# Side-chain replacements in a minibinder designed against TsaE

The target was the tRNA threonylcarbamoyladenosine biosynthesis protein TsaE from Lentisphaerota.

Target sequence: MNIDRKLLSHSESETEAFAETLAKELPRGRVLTLDGDLGAGKTVFSRGFARGLGITEPVSSPTYTIIQEYPLPGGGMLYHLDLYRIACSASALAFGVDEFLDDPDSLALIEWPERIADIIPGDAIQVRIRHISDMEREISVTGNC

Starting binder sequence: SDEEFERLRRRVERLLNNPEDIEPVREMIEELEEVLKEGPHSPHARQVRVLLAQVQIALEDMQ

Here is the predicted structure of the unmutated complex.
């Protein structure tokens, strides 16, 4: 199944709701890449996505955190990766990033995916958030489920 | 154990929230390296490797 969706979001609530709906539709074992400039709303999207998976704890990306793991209801994990501070794929492989991406019971949501572009699965779902104005974002999702 | 790993994870989180002194950061690196040396195939080894990478990035940032 192909995914090709776009939303012009007018608020954080709309962005979160869009992400929540998407999360409820995805099977486990998928990797999502999250592309967008700093401040584009990636954390807002991530909160909604986690909520759609039934995660109730706060989702954040502290300065030195690379991977945060959230247990899913019914088993498996959400892996939230923030690769901003990772220089290259070799550095990521040293801590076993491939094991997080290859987990068939889990979902991975990756910020700054270009840092490991050569490791990202070819069937990864691409989420792009583009700044339009102070309150408006364009969110596009493409991929093959 | 699971409890021991969670205590270690929380200690790392507290350290990295506002790292002011370099010596506690160096000491945590040594501790994480020793944990991996003693249990390279433990159920938590992957997560400990992630913690080590995070502390190493903080050390580099402070130097």
């Amino acid at each position: 199944m192909n995914i090709d969706r776009k939303l012009l979001s007018h608020s954080e609530s709309e962005t979160e709701a869009f992400a929540e709906t998407l999360a409820k539709e995805l099977p486990r074992g998928r990797v999502l890449t999250l592309d967008g400039d700093l401040g584009a709303g990636k954390t807002v999207f991530s909160r909604g996505f986690a909520r759609g998976l039934g995660i109730t704890e706060p989702v954040s990306s502290p300065t030195y955190t690379i991977i945060q793991e959230y247990p899913l209801p019914g088993g498996g994990m959400l892996y939230h990766l923030d690769l901003y501070r990772i220089a290259c794929s070799a550095s990521a492989l040293a801590f076993g990033v491939d094991e997080f991406l290859d987990d068939p019971d889990s979902l991975a949501l990756i910020e700054w995916p270009e840092r490991i572009a050569d490791i990202i699965p070819g069937d990864a779902i691409q989420v792009r958030i583009r700044h339009i104005s102070d309150m408006e974002r364009e969110i596009s999702v493409t991929g093959n489920c | 154990s699971d409890e021991e790993f969670e205590r270690l994870r929380r200690r790392v989180e507290r350290l990295l929230n506002n790292p002011e002194d370099i010596e506690p950061v160096r000491e945590m690196i040594e501790e994480l390296e020793e944990v991996l040396k003693e249990g390279p195939h433990s159920p938590h080894a992957r997560q400990v490797r992630v913690l080590l990478a995070q502390v190493q990035i903080a050390l580099e940032d402070m130097q």

All structures and effects on binding were obtained by computation, and none was measured experimentally.

## Step 1: R46L and Q54E

Together, R46L and Q54E in helix 3 of the binder were predicted to favor binding. Leucine at position 46 gave up arginine's hydrogen bond to target Y79, stayed against target E99 and F100, and also reached G96. Binder E54, like the glutamine before it, lay against target Y64, T65 and I66 and hydrogen-bonded to the I66 backbone.

Binder R49 also gained a salt bridge with target E99, perhaps because a competing positive charge nearby had gone. Neither replacement was tested alone, and both were carried forward into the parent, the best design so far.

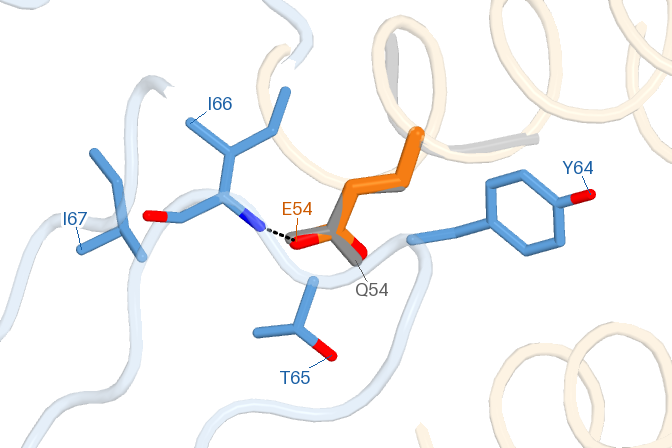
Q54E beside target Y64, T65, I66 and I67, with the old side chain in gray, the new one in orange and target residues in blue. Throughout, dashed lines are the polar contacts of just the one model drawn; the text counts only contacts that most of the models share.

## Step 2: L16K, Q47M and A58V

L16K, Q47M and A58V appeared to leave the predicted affinity higher than the parent's. In binder helix 1, K16 preserved leucine's contact with target Y64 and added a hydrogen bond to T65, as suits a long carbon chain with a polar tip. In helix 3, M47 lost glutamine's hydrogen bond to target E69 but still touched that residue and now met the nonpolar ring of F100. Binder V58 offered target Y64 a larger side chain than alanine had. Any of these changes could have contributed, and all three entered the parent.

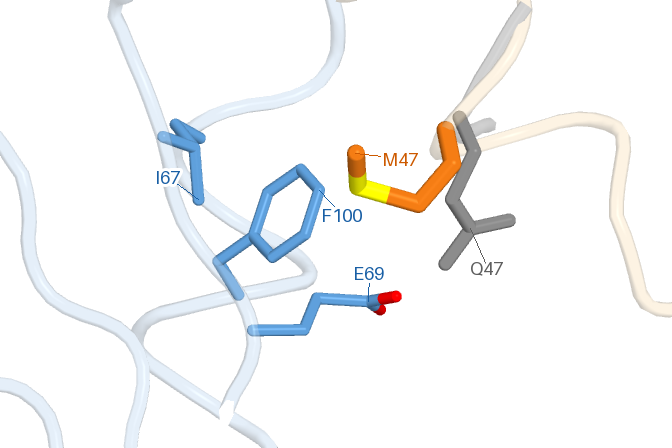
Q47M with target I67, E69 and F100.

## Step 3: L46P

The L46P variant was predicted to associate with the target more readily than the parent. Leucine had touched target G96, E99 and F100, whereas proline touched only F100, so the contacts did not explain the gain. Proline's constrained backbone may have helped to set the local shape of helix 3. This variant became the parent.

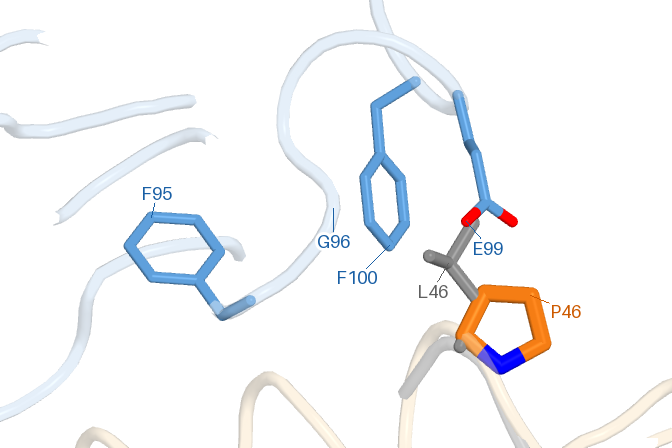
L46P with target F95, G96, E99 and F100.

## Step 4: R9A, E54Q and D61E

With R9A, E54Q and D61E, modelled binding was far weaker than in the parent, and the binder could not be placed reliably. Alanine could not maintain the salt bridge from R9 in helix 1 to target E69. Glutamate lengthened the acid at position 61 in helix 3, where aspartate had hydrogen-bonded to target Y64 and paired with R85. Glutamine at position 54 had been tolerated in the starting design, which cast more suspicion on the other two replacements. None was kept.

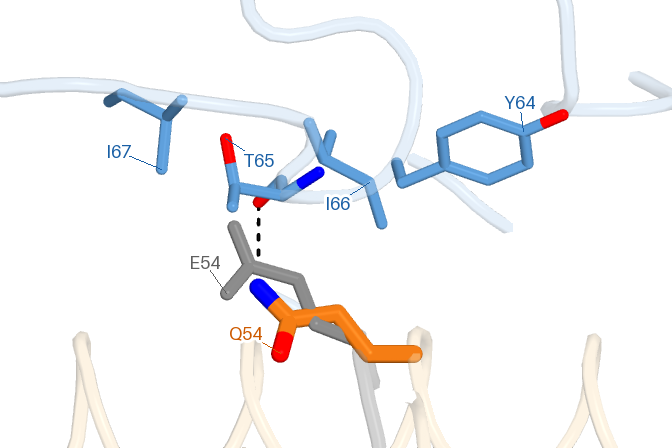
E54Q with target Y64, T65, I66 and I67.

## Step 5: F5Y

The computed interaction of the F5Y variant kept roughly the strength of the parent's. Phenylalanine at this helix 1 position had made no consistent target contact, and tyrosine only grazed target E69. The added hydroxyl was probably too peripheral to matter, and the parent retained F5.

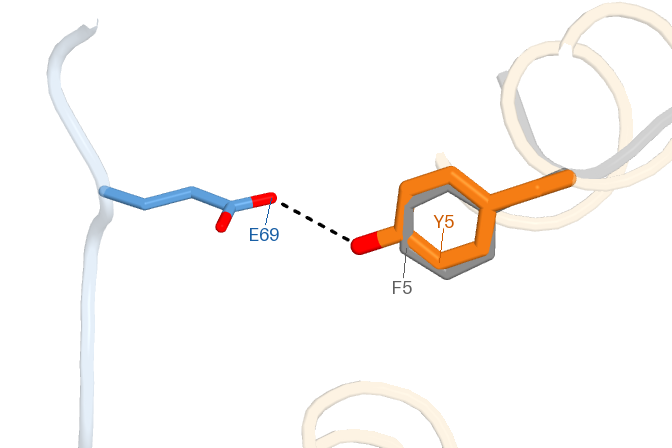
F5Y with target E69.

## Step 6: R49F

R49F in binder helix 3 was predicted to disfavor binding strongly. Arginine had rested against target F95 while forming a salt bridge with E99, and the variant had no dependable bound structure. Phenylalanine might have suited the aromatic neighbor but could not pair with the acid, suggesting that charge or flexible reach mattered here. The replacement was discarded.

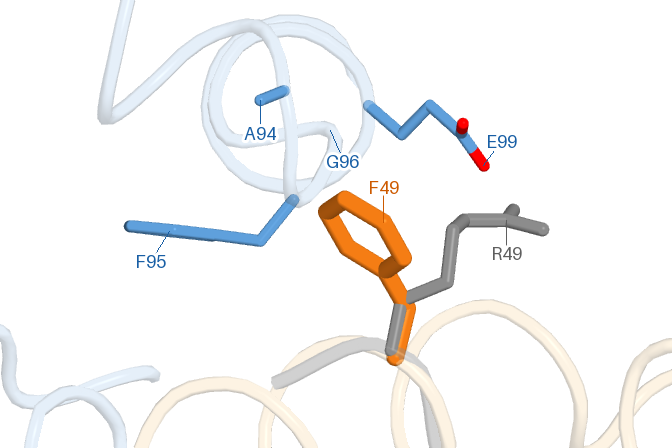
R49F overlaid on the parent's pose, with target A94, F95, G96 and E99.

## Step 7: K16L and E54D

K16L with E54D left the expected affinity much lower, and the binder's position was uncertain. Leucine removed the group that had hydrogen-bonded to target T65, although earlier designs had accommodated L16. Aspartate, one carbon shorter than glutamate, may have fallen short of the target loop from Y64 to I66. The effects were not separated, and the parent stood.

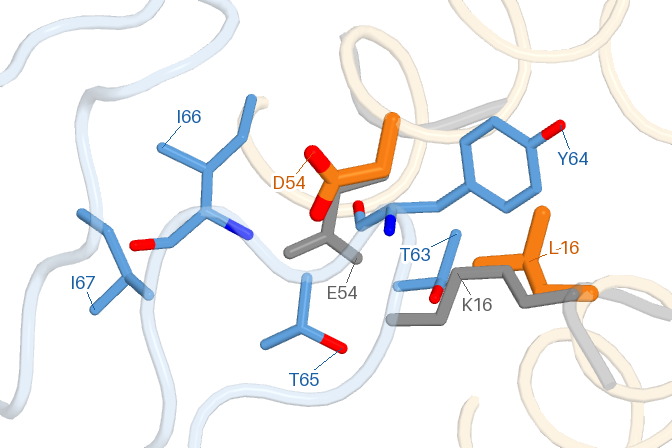
E54D and K16L overlaid on the parent's pose, with target T63, Y64, T65, I66 and I67.

## Step 8: A53P

The A53P variant was predicted to bind far less readily than the parent. Alanine had sat against target F95, and no reliable complex emerged with proline. Because proline lacks the backbone hydrogen needed in the middle of a helix, it probably distorted helix 3. A53 was retained.

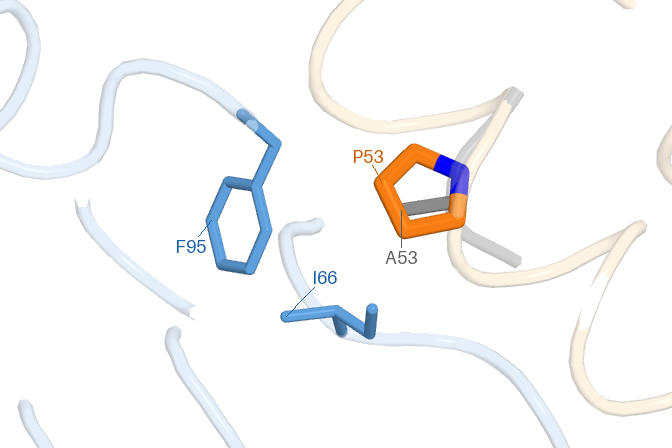
A53P overlaid on the parent's pose, with target I66 and F95.

## Step 9: R49F and D61E

In the variant carrying R49F and D61E, predicted binding was much weaker, with no well-defined arrangement on the target. The pair removed the charge facing target E99 and lengthened the side chain facing target Y64 and R85. R49F alone had sufficed for a large loss, so the effect of D61E remained unknown. Both were dropped.

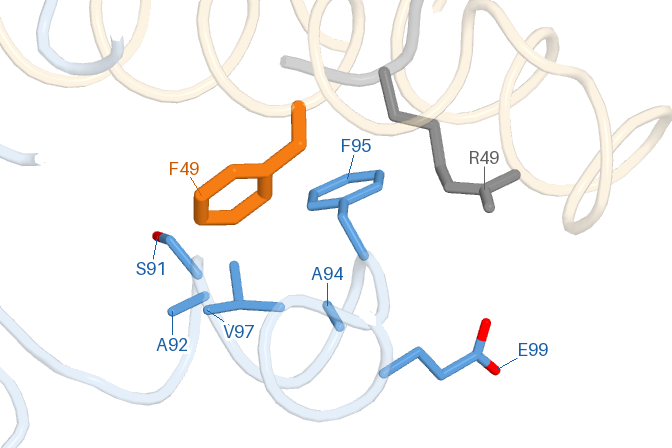
R49F with target S91, A92, A94, F95, V97 and E99.

## Step 10: V50M

The modelled interaction of the V50M variant lost considerable strength against the parent. Valine in helix 3 had fitted against target I67, F95 and F100. Methionine retained these neighbors and reached target I66 and V97, while binder P46 gained contact with target E99. The wider contact did not account for the loss, but a longer, more flexible side chain may have crowded a hydrophobic site already suited to valine. V50 stayed.

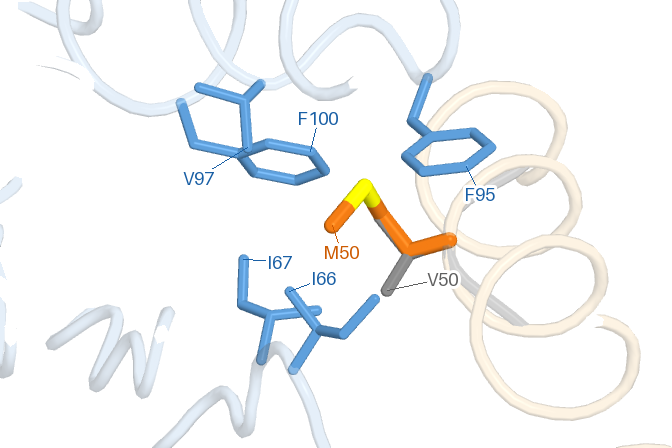
V50M with target I66, I67, F95, V97 and F100.

## Step 11: K16Q, E54R and I57P

K16Q, E54R and I57P were together computed to disfavor binding heavily, and gave no trustworthy complex. Binder I57 had lain against target Y64, I66 and R85, and proline there probably disturbed helix 3. Arginine reversed the charge at position 54 beside the same Y64 loop, while glutamine shortened the side chain that had reached target T65. The cause was not isolated, and all three were discarded.

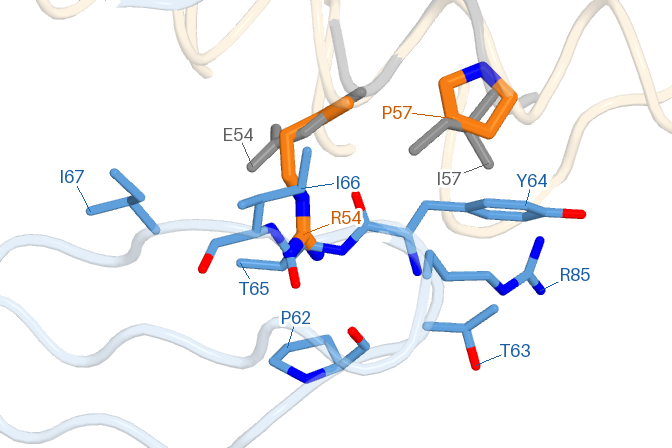
E54R and I57P overlaid on the parent's pose, with target P62 through I67 and R85.

## Step 12: K16E and R49M

K16E and R49M left the predicted affinity far lower and the binding geometry unresolved. Methionine could in principle have covered target F95, but could not reproduce arginine's salt bridge with E99. Glutamate at position 16 replaced the amine near target T65 with an acid. Either change could have been costly, and neither was adopted.

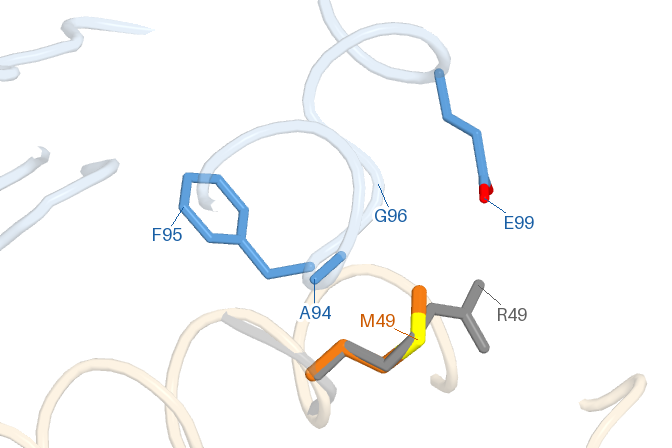
R49M overlaid on the parent's pose, with target A94, F95, G96 and E99.

## Step 13: P46D

The P46D variant was expected to associate much less readily than the parent, and its placement was unreliable. Arginine, leucine and proline had each offered a nonpolar surface to target F100. Aspartate offered little of this and would have brought a negative charge near target E99, plausibly causing repulsion. P46 was kept.

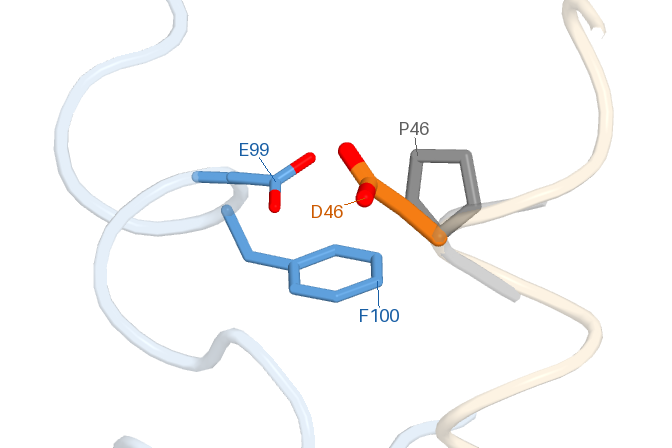
P46D overlaid on the parent's pose, with target E99 and F100.

## Step 14: R9K

In the R9K variant, computed binding was about as strong as in the parent. Lysine preserved the salt bridge from helix 1 to target E69, suggesting that either positive side chain could serve. With no clear gain, the parent kept R9.

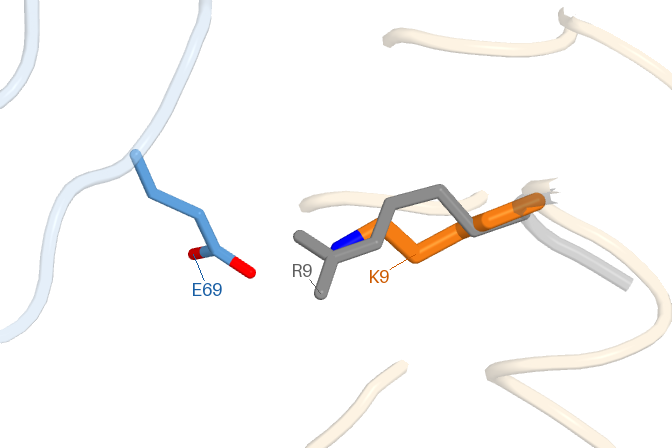
R9K with target E69.

## Step 15: V50Y and E54M

With V50Y and E54M, the predicted interaction weakened sharply, and no convincing bound structure was found. Tyrosine was probably too bulky for the site among target I67, F95 and F100, consistent with the V50M result. Methionine at position 54 also lacked the polar group that had bonded to the target I66 backbone. The parent was unchanged.

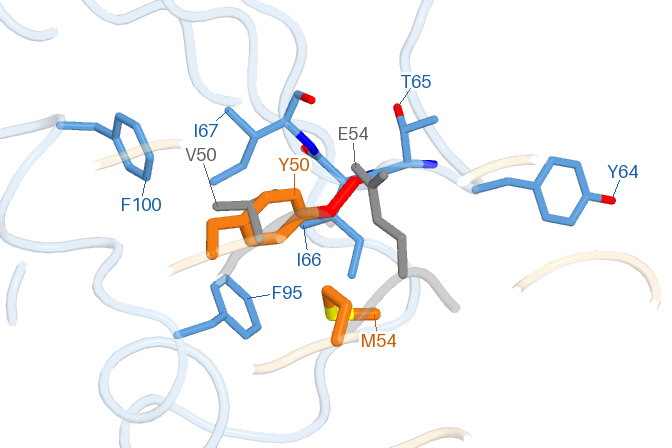
V50Y and E54M with target Y64 through I67, F95 and F100.

## Step 16: K16F, E54L and D61L

K16F, E54L and D61L on the binding face were predicted to disfavor binding greatly, leaving the new contacts uncertain. The original side chains had hydrogen-bonded to target T65, I66 and Y64, respectively, and binder D61 had also paired with target R85. Nonpolar replacements could supply none of these bonds, which suggested that hydrophobic contact alone did not satisfy this region. They were not retained.

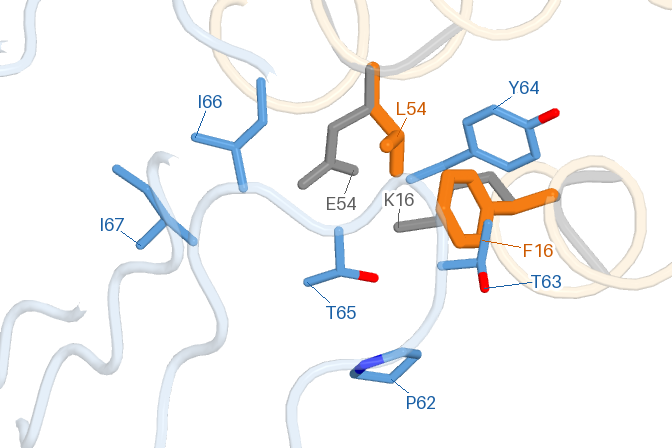
E54L and K16F overlaid on the parent's pose, with target P62 through I67.

## Step 17: M47I, R49I and D61V

M47I, R49I and D61V left the modelled affinity much lower, without a settled position for the binder. The replacements at 49 and 61 removed the charged partners of target E99 and R85. At 47, a shorter, branched side chain replaced the methionine that had spanned target E69 and F100. Lost salt bridges were a plausible but unproven cause, and the set was dropped.

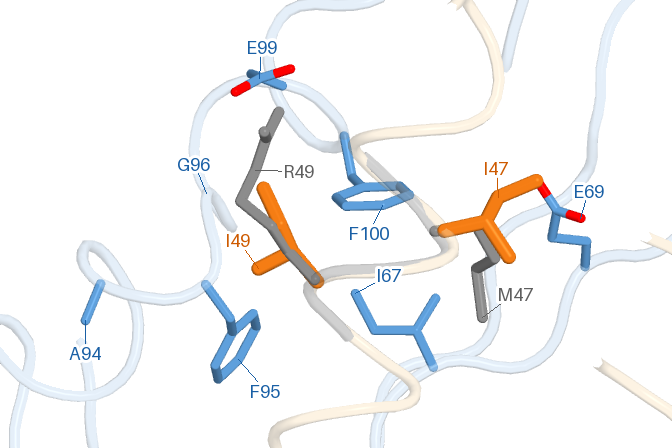
R49I and M47I overlaid on the parent's pose, with target residues including I67, E69, F95, E99 and F100.

## Step 18: R9K, V50M and D61F

The variant with R9K, V50M and D61F was predicted to associate far less readily than the parent. Binder K9 still paired with target E69, and M50 again extended to target I66 and V97. Binder F61 touched target Y64 but lost the hydrogen bond to it and the salt bridge with R85. Binder R49 also came away from target F95. V50M alone had caused a large loss, so any added cost of D61F was unclear. The parent stood.

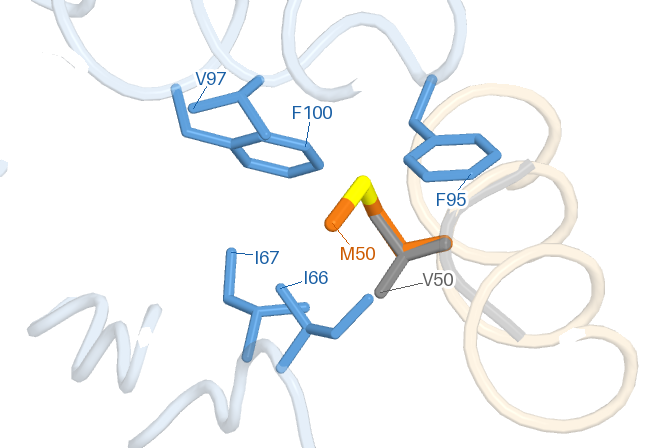
V50M with target I66, I67, F95, V97 and F100.

## Step 19: P46Y, M47Y and D61R

With P46Y, M47Y and D61R, the computed interaction lost much of the parent's strength, and the complex could not be modelled with confidence. The adjacent tyrosines may have crowded target F100, which both proline and methionine had touched. Arginine at position 61 would have faced target R85 with a like charge. None was carried forward.

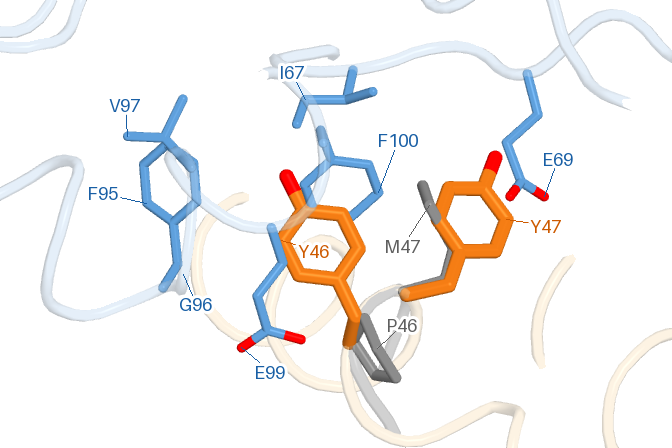
P46Y and M47Y overlaid on the parent's pose, with target residues including I67, E69, F95, E99 and F100.

## Final design: L16K, R46P, Q47M, Q54E and A58V

The best design was the one obtained in step 3. It was predicted to bind far better than the starting design, with a confidently modelled interface.

Final binder sequence: SDEEFERLRRRVERLKNNPEDIEPVREMIEELEEVLKEGPHSPHAPMVRVLLAEVQIVLEDMQ

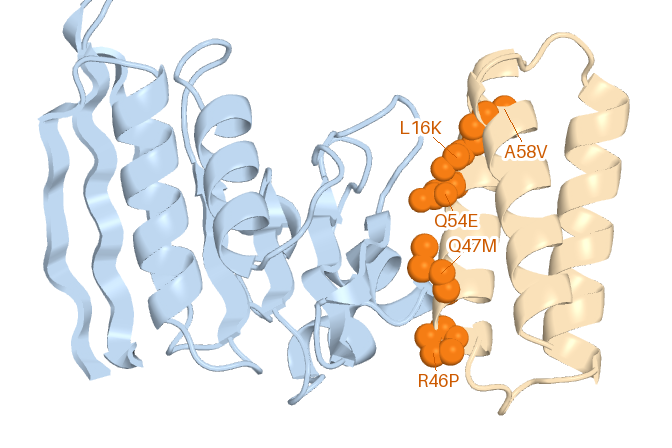
The final complex, with the target in pale blue, the binder in pale orange and side chains that differ from the start as orange spheres.

## What the predictions favored

The predictions favored an intact helix 3 with a closely fitted nonpolar face: compact V50 against target I67, F95 and F100, small A53 against F95, and P46 and M47 against F100. Binder K16, E54, I57, V58 and D61 surrounded target Y64 and its loop, with nonpolar side chains at 57 and 58 and hydrogen-bonding ones at 16, 54 and 61. Complementary charges completed the interface, with arginine or lysine at binder position 9 for target E69, R49 for target E99, and D61 for target R85.

Single replacements argued against aspartate at binder position 46, phenylalanine at 49, a longer side chain at 50 and proline at 53. Combined replacements suggested, less directly, that a binder should also avoid proline at 57, the loss of its salt bridges, and a wholly nonpolar surface opposite the target's Y64 loop.